# Editing a minibinder against a cupin domain

The surface this binder covers is made mostly of loops, with a short strand and a bit of helix alongside. It belongs to a cupin domain-containing protein from a Planctomycetota bacterium, and it mixes aromatic side chains with charged ones.

Target sequence: MSSIDPQYQVLVRAPGDSGTSHALGPYRLEPLISRAEQGATTAWRVRIEAGVRTPVSYHARSEELYLVTSGGGRTWLNSVEHPLVPGVFLRLPPGTTHSFEAGPGGLEMLDIHAPGCWPDHDTFFVGGTIP

Starting binder, 65 residues with three helices: MEEIYYPEGQIKFMAEQYLENGGDEYLKKLEAEFKNLPLTPEQEEQVKKAVKKMAEEIKAELGLQ

The predicted pose of the binder on its target:
């Protein structure tokens, strides 16, 4: 194991450190682990603006974990609705379809995949048309 | 009928990766993702075209590169 490989380095990321956010439809995704730093997992700070509803998506291989950190709203997991408040924890097995709607205060969550996912890997949206 | 689709930000991410990772070599890596999706060969080609078109738009915006 090389001490200079980013995936084997201890990572501490303070709020706002990345300066990077990806727009994925209405999702705003801040990577907490960069692509170069990735080990076994990916982790994101996910923000959805107040009143916004996401499309439905799923991951075919990865388990996905969410912890609601701020705001609230609701989620549909395999089409079953659940309310969201800070502290709610969600574990989505592979294949779980999911969507969110942010409440009046917006919705922010910690989001982790194991194994890791990226917008170009094991991330699928449904209910639209191919470009 | 529900169909797989690629929102704008997903295509943009792929286009950025295309530019950073050898162009058509990157698209070959994307083909592995298509194997687990119900996409026709025509739809796969449409996605690849969208990625390349977005990549050209990004390059044009950075025109000084």

All structures and outcomes here come from computer prediction and may not reflect real binding. Each step edits the parent sequence, meaning the best design so far, and is compared with it.

## 1. Positions 26 and 39

Computationally, the binder carrying Y to N at position 26 and L to M at position 39 binds less well than the parent sequence. In the parent, Y26 on helix 2 hydrogen-bonds to target D120, while loop residue L39 only grazes target I130. Asparagine may be too short to reach D120, but the variant has no reliable pose and the edits cannot be separated.

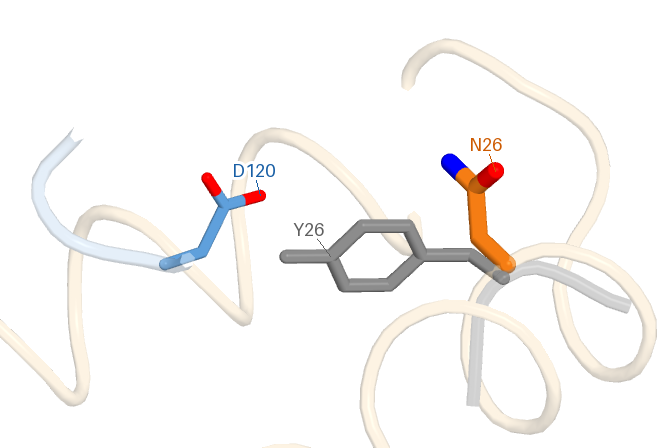
Y to N at position 26 near target D120, with the variant laid onto the parent's pose, the old side chain gray, the new one orange and the target's residues blue. The close-ups each come from a single predicted structure, whose polar contacts are dashed; some don't hold up in repeat predictions, and the text doesn't count them.

## 2. Position 6

When you put Y to A at position 6 into the binder, predicted affinity falls. Y6, in the opening loop, rests against target I130 and P131. Alanine removes the ring that makes this contact, and the model no longer places the binder with confidence.

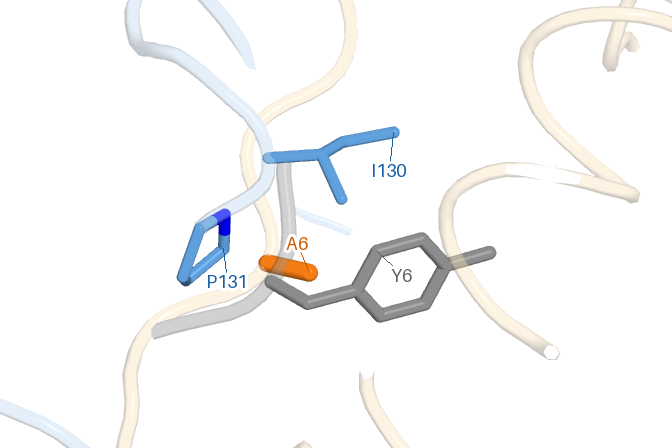
Y to A at position 6, with target I130 and P131.

## 3. Position 6

Taken on its own, Y to F at position 6 appears to disfavor binding in the model. Phenylalanine keeps the ring that meets target I130 and P131, yet the pose is again uncertain. The hydroxyl may matter, although the parent's contacts do not show why.

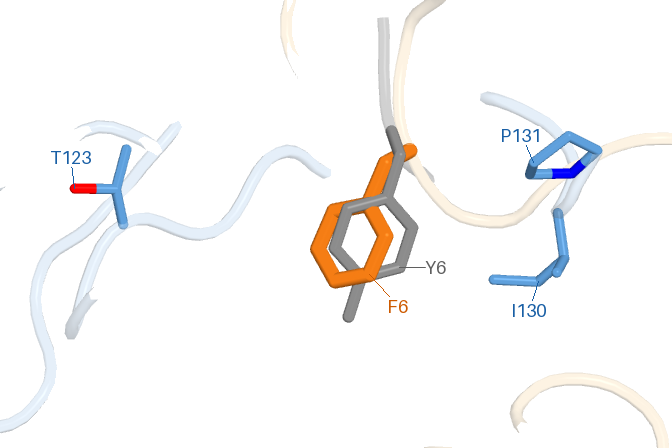
Y to F at position 6, laid onto the parent's pose, with target T123, I130 and P131.

## 4. Position 7

When P to V at position 7 is modeled, the complex is stabilized. Proline in this loop touches target F125, and valine reaches target L24 as well. Its branched, nonpolar side chain probably fits this greasy patch better. Binder E3 loses a backbone hydrogen bond to target G127 and binder Y6 leaves target I130, but V7 is carried forward.

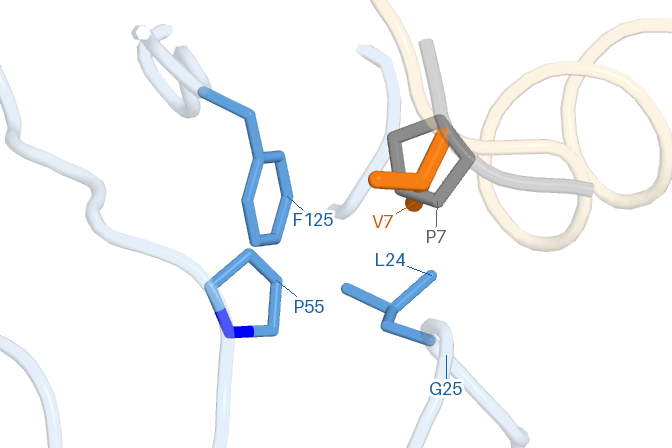
P to V at position 7, with target L24, G25, P55 and F125.

## 5. Position 2

The variant with E to N at position 2 is predicted to bind far less tightly than the parent sequence. E2, in the opening loop, lies against target V126. Asparagine is shorter and uncharged, but without a dependable pose the large drop goes unexplained.

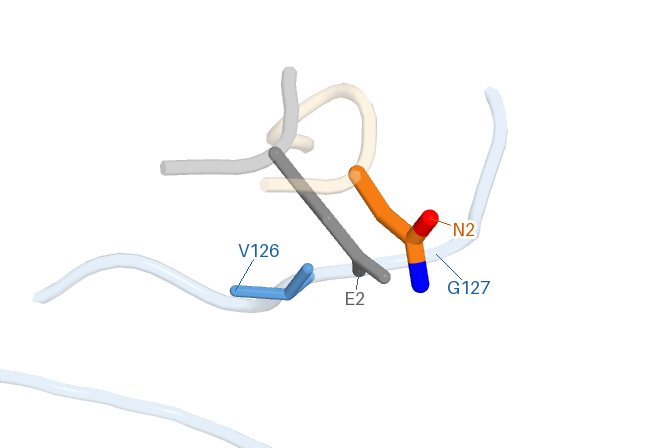
E to N at position 2, with target V126 and G127.

## 6. Position 34

F to Y at position 34 appears to impair predicted binding. F34, on helix 2, has no consistent target contact, and tyrosine merely brushes target F124. The added hydroxyl finds no partner on the target here, which may be the cost.

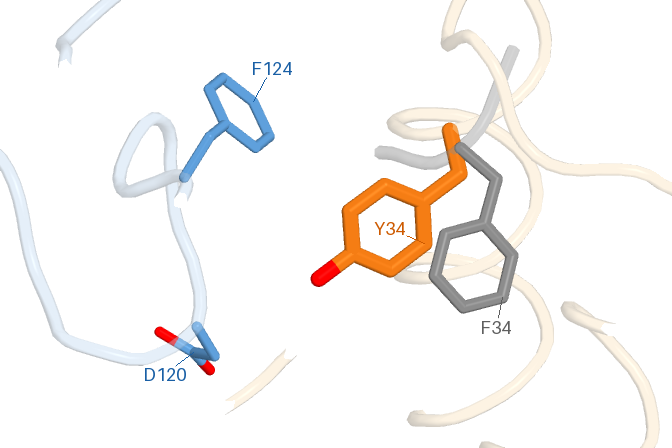
F to Y at position 34, with target D120 and F124.

## 7. Position 14

Computationally, M to F at position 14 compares unfavorably with the parent sequence. Both side chains sit against target D120 from helix 1. Binder E3 regains its bond to target G127 and binder N36 meets target F124, while binder Y5 leaves target V126. These mixed shifts offer no clear cause.

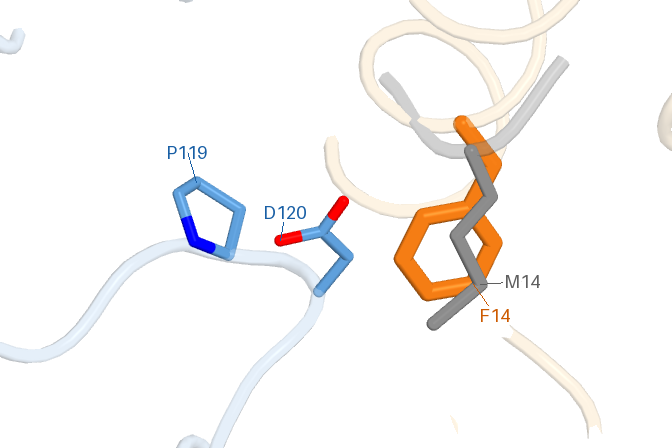
M to F at position 14, with target P119 and D120.

## 8. Position 38

Put P to V at position 38 into the binder, and expected affinity drops. Neither residue keeps a stable contact with the target. Proline restricts the backbone, so it may help shape the loop after helix 2.

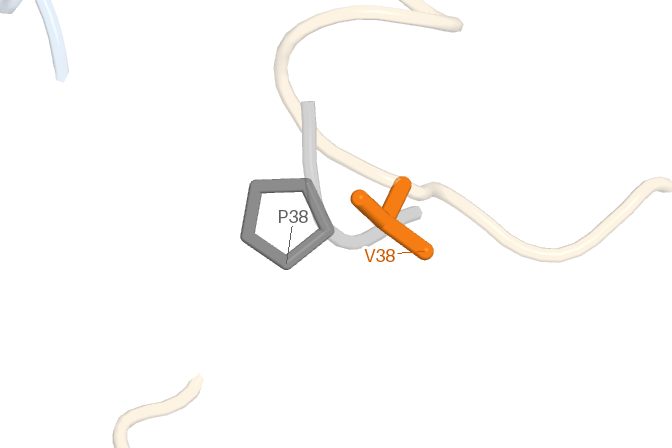
P to V at position 38, with no target residue close enough to draw.

## 9. Positions 14 and 26

Taken together, M to F at position 14 and Y to R at position 26 appear to strongly disfavor binding in the model. Both parent residues contact target D120, and the variant has no trustworthy pose. Arginine could in principle pair with that aspartate, but the result gives no sign of it. Both variants that replace Y26 fare worse, though neither isolates it.

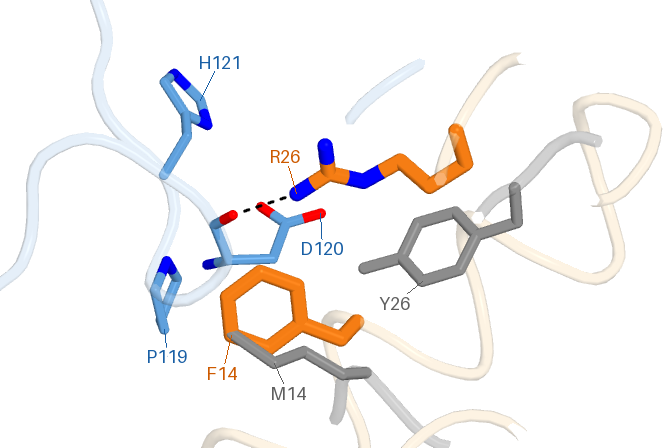
M to F at position 14 and Y to R at position 26, with target P119, D120 and H121.

## 10. Positions 34 and 51

When F to Y at position 34 and V to F at position 51 are modeled together, the complex is stabilized. Where F34 had no lasting contact, Y34 hydrogen-bonds to the backbone of target D120 and leans on target H121. Binder L30 and L37 gain contacts with target H121 and D122, respectively. Binder E3 recovers its bond to target G127, while binder E33 loses its bond to target H121.

Position 51, on helix 3, stays off the interface. Since Y34 alone fared worse in step 6, the larger F51 may adjust the binder's own packing so that the hydroxyl finds a partner. F51 is not tested alone, so the credit belongs to the pair, and both edits are kept.

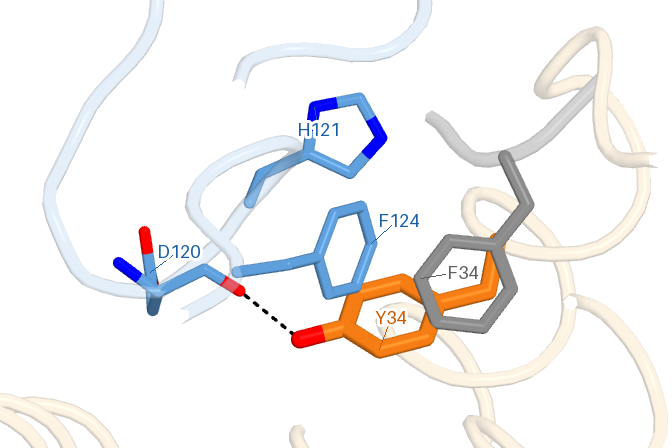
F to Y at position 34, with the old binder laid onto the new pose, beside target D120, H121 and F124.

## 11. Position 14

The variant with M to F at position 14 is predicted to bind more tightly than the parent sequence. The ring sits against target D120, as methionine did, and binder L30 leaves target H121. The contacts do not explain the gain, but this edit fared worse in step 7, so its value apparently depends on Y34 and F51. F14 joins the parent sequence.

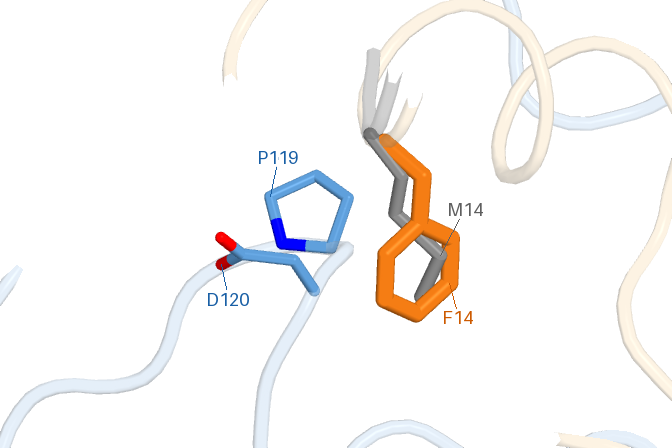
M to F at position 14, with target P119 and D120.

## 12. Positions 10 and 47

Q to M at position 10 with V to A at position 47 appears to severely impair modeled binding. Q10, on helix 1, nestles against target L24, P119 and F125 and hydrogen-bonds to the backbone of target P119 and T123. V47, on helix 3, touches target F124. Methionine lacks the amide for those bonds and alanine offers less surface, so either could explain why no convincing pose emerges.

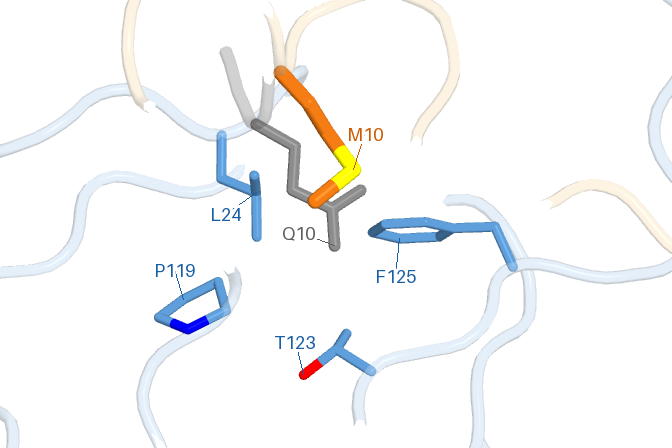
Q to M at position 10, with target L24, P119, T123 and F125.

## 13. Position 2

Computationally, the binder carrying E to N at position 2 binds comparably to the parent sequence, which stays unchanged. The residue's contact moves from target G127 to V126. Given step 5, the improved parent may depend less on this end of the chain.

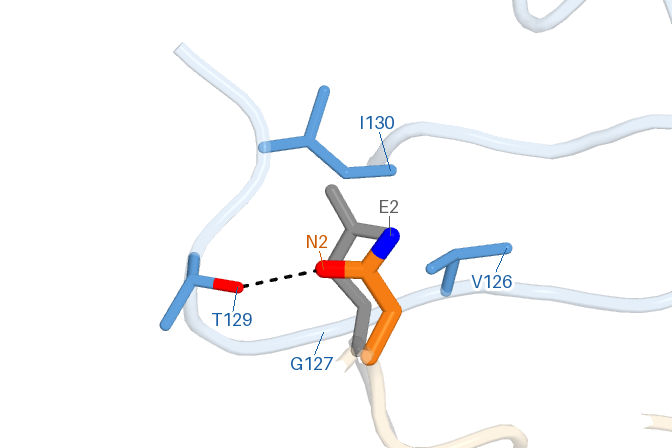
E to N at position 2, with target V126, G127, T129 and I130.

## 14. Position 5

When you put Y to R at position 5 into the binder, predicted affinity falls. Y5, in the opening loop, lies across target F125, V126 and G127. Arginine keeps the contact and backbone hydrogen bond with F125 but loses the rest. A flat ring probably covers this uncharged stretch better than a flexible, charged chain.

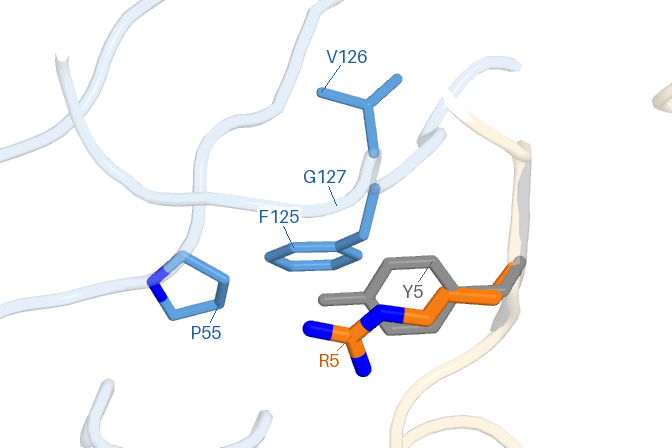
Y to R at position 5, with target P55, F125, V126 and G127.

## 15. Positions 7 and 47

As a pair, V to F at position 7 and V to Q at position 47 appear to weaken computed binding sharply. F7 keeps target L24 and F125 and adds G25 and P55, while Q47 still meets target F124. The ring may crowd its site, or the polar glutamine may suit F124 poorly. Touching more of the target does not guarantee a better fit.

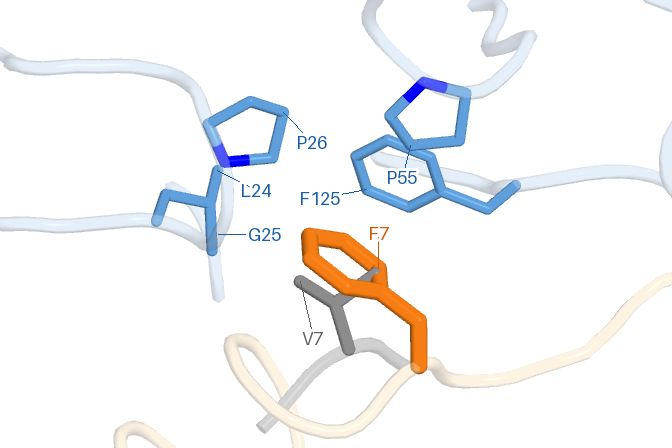
V to F at position 7, with target L24, G25, P26, P55 and F125.

## 16. Position 4

When I to M at position 4 is modeled, the complex is destabilized. Isoleucine in this loop spans target Y58 and F124, whereas methionine keeps only F124. New contacts from binder Y5 to target G128 and binder L30 to target D120 do not compensate. A branched side chain seems to suit the two rings better.

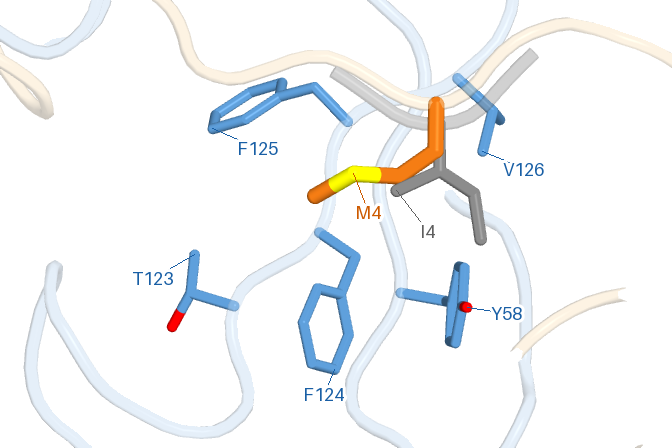
I to M at position 4, with target Y58, T123, F124, F125 and V126.

## 17. Position 38

The variant with P to A at position 38 is expected to bind much less tightly than the parent sequence. P38 now rests on target A60 and R61, and alanine loses both. Despite some new contacts elsewhere, binder Y34 loses its bond to target D120 and binder F13 leaves target W118. A looser loop may unsettle the wider interface.

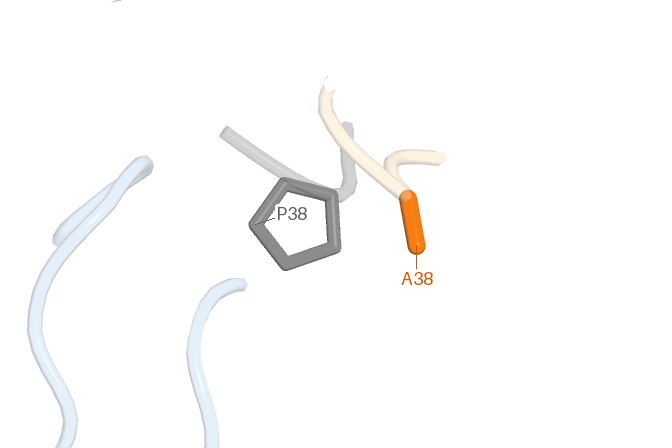
P to A at position 38, with the old binder laid onto the new pose and no target residue close enough to draw.

## 18. Position 38

P to Y at position 38 appears to greatly impair predicted binding. Tyrosine keeps target R61 but not A60, and binder Y34 loses its hold on target D120 and H121. Small, branched and aromatic replacements all fall short, which points to proline's backbone constraint.

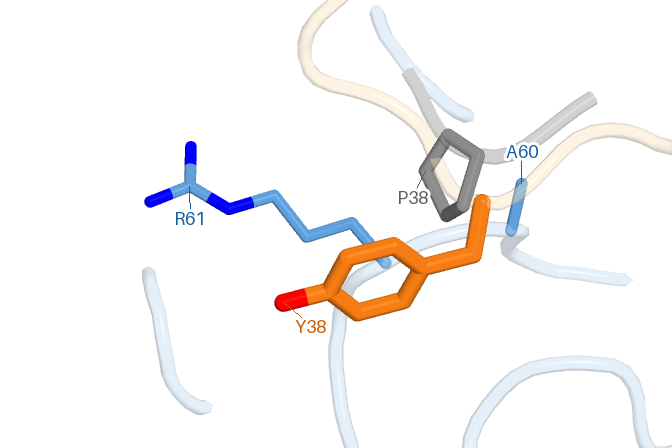
P to Y at position 38, with target A60 and R61.

## 19. Positions 2 and 3

Computationally, the binder carrying E to M at position 2 and E to F at position 3 binds far worse than the parent sequence. Position 2 shifts from target G127 to V126. F3 keeps the backbone bond to target G127 and adds packing on target G127, G128 and I130.

Elsewhere, binder I4 leaves target F124, binder F13 leaves target W118, and binder Y26 trades the side chain of target D120 for its backbone. The new nonpolar pair may pull the binder out of position, though neither edit is isolated.

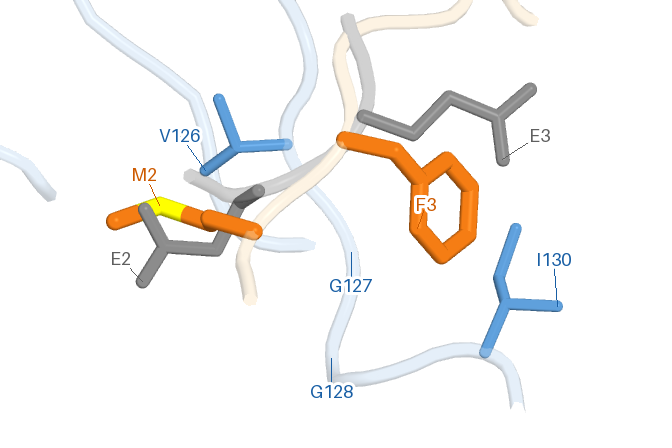
E to F at position 3 and E to M at position 2, with target V126, G127, G128 and I130.

## What this target wants

The best design comes from step 11 and carries V7, F14, Y34 and F51. It is predicted to bind far better than the starting binder, with a confidently modeled interface.

Final sequence: MEEIYYVEGQIKFFAEQYLENGGDEYLKKLEAEYKNLPLTPEQEEQVKKAFKKMAEEIKAELGLQ

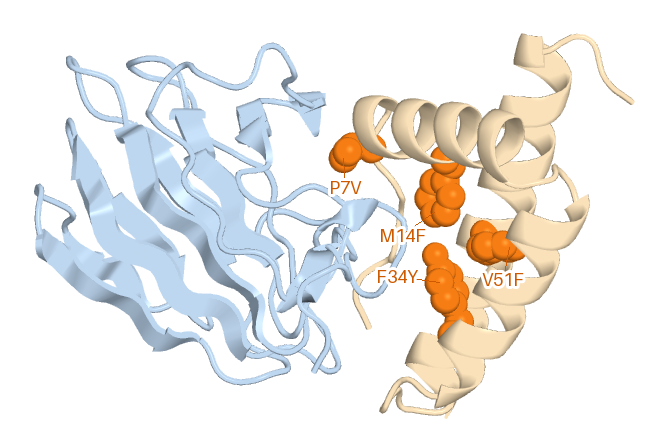
The final complex, with the target pale blue, the binder pale orange and the side chains that differ from the start as orange spheres.

The predictions favor a binder that follows the target loop from W118 to G127. Binder E3 and Y5 bond backbone to backbone with target G127 and F125. Around them, the model prefers branched, nonpolar I4 against target Y58 and F124, aromatic Y5 across target F125 to G127, and compact V7 on target L24 and F125. Binder V47 also covers target F124, and binder Y6 fares better than either replacement on the starting design.

Near target D120, the favored design combines rings with hydrogen-bond donors. Binder Q10 bonds to the target backbone, Y26 to the side chain of D120, and Y34 to its backbone, while binder F13 and F14 pack alongside. Y34 helps only in company with F51, and F14 only once both are present. Binder L37 lies across target R61, H121, D122 and F124, next to a proline at position 38 that probably holds the loop in shape.

The predictions argue against replacing binder P38, putting arginine at position 5 or methionine at position 4, and making positions 2 and 3 both nonpolar. Changes to binder Q10, Y26 or V47, and a bulky ring at position 7, also look risky, though that evidence comes only from paired edits.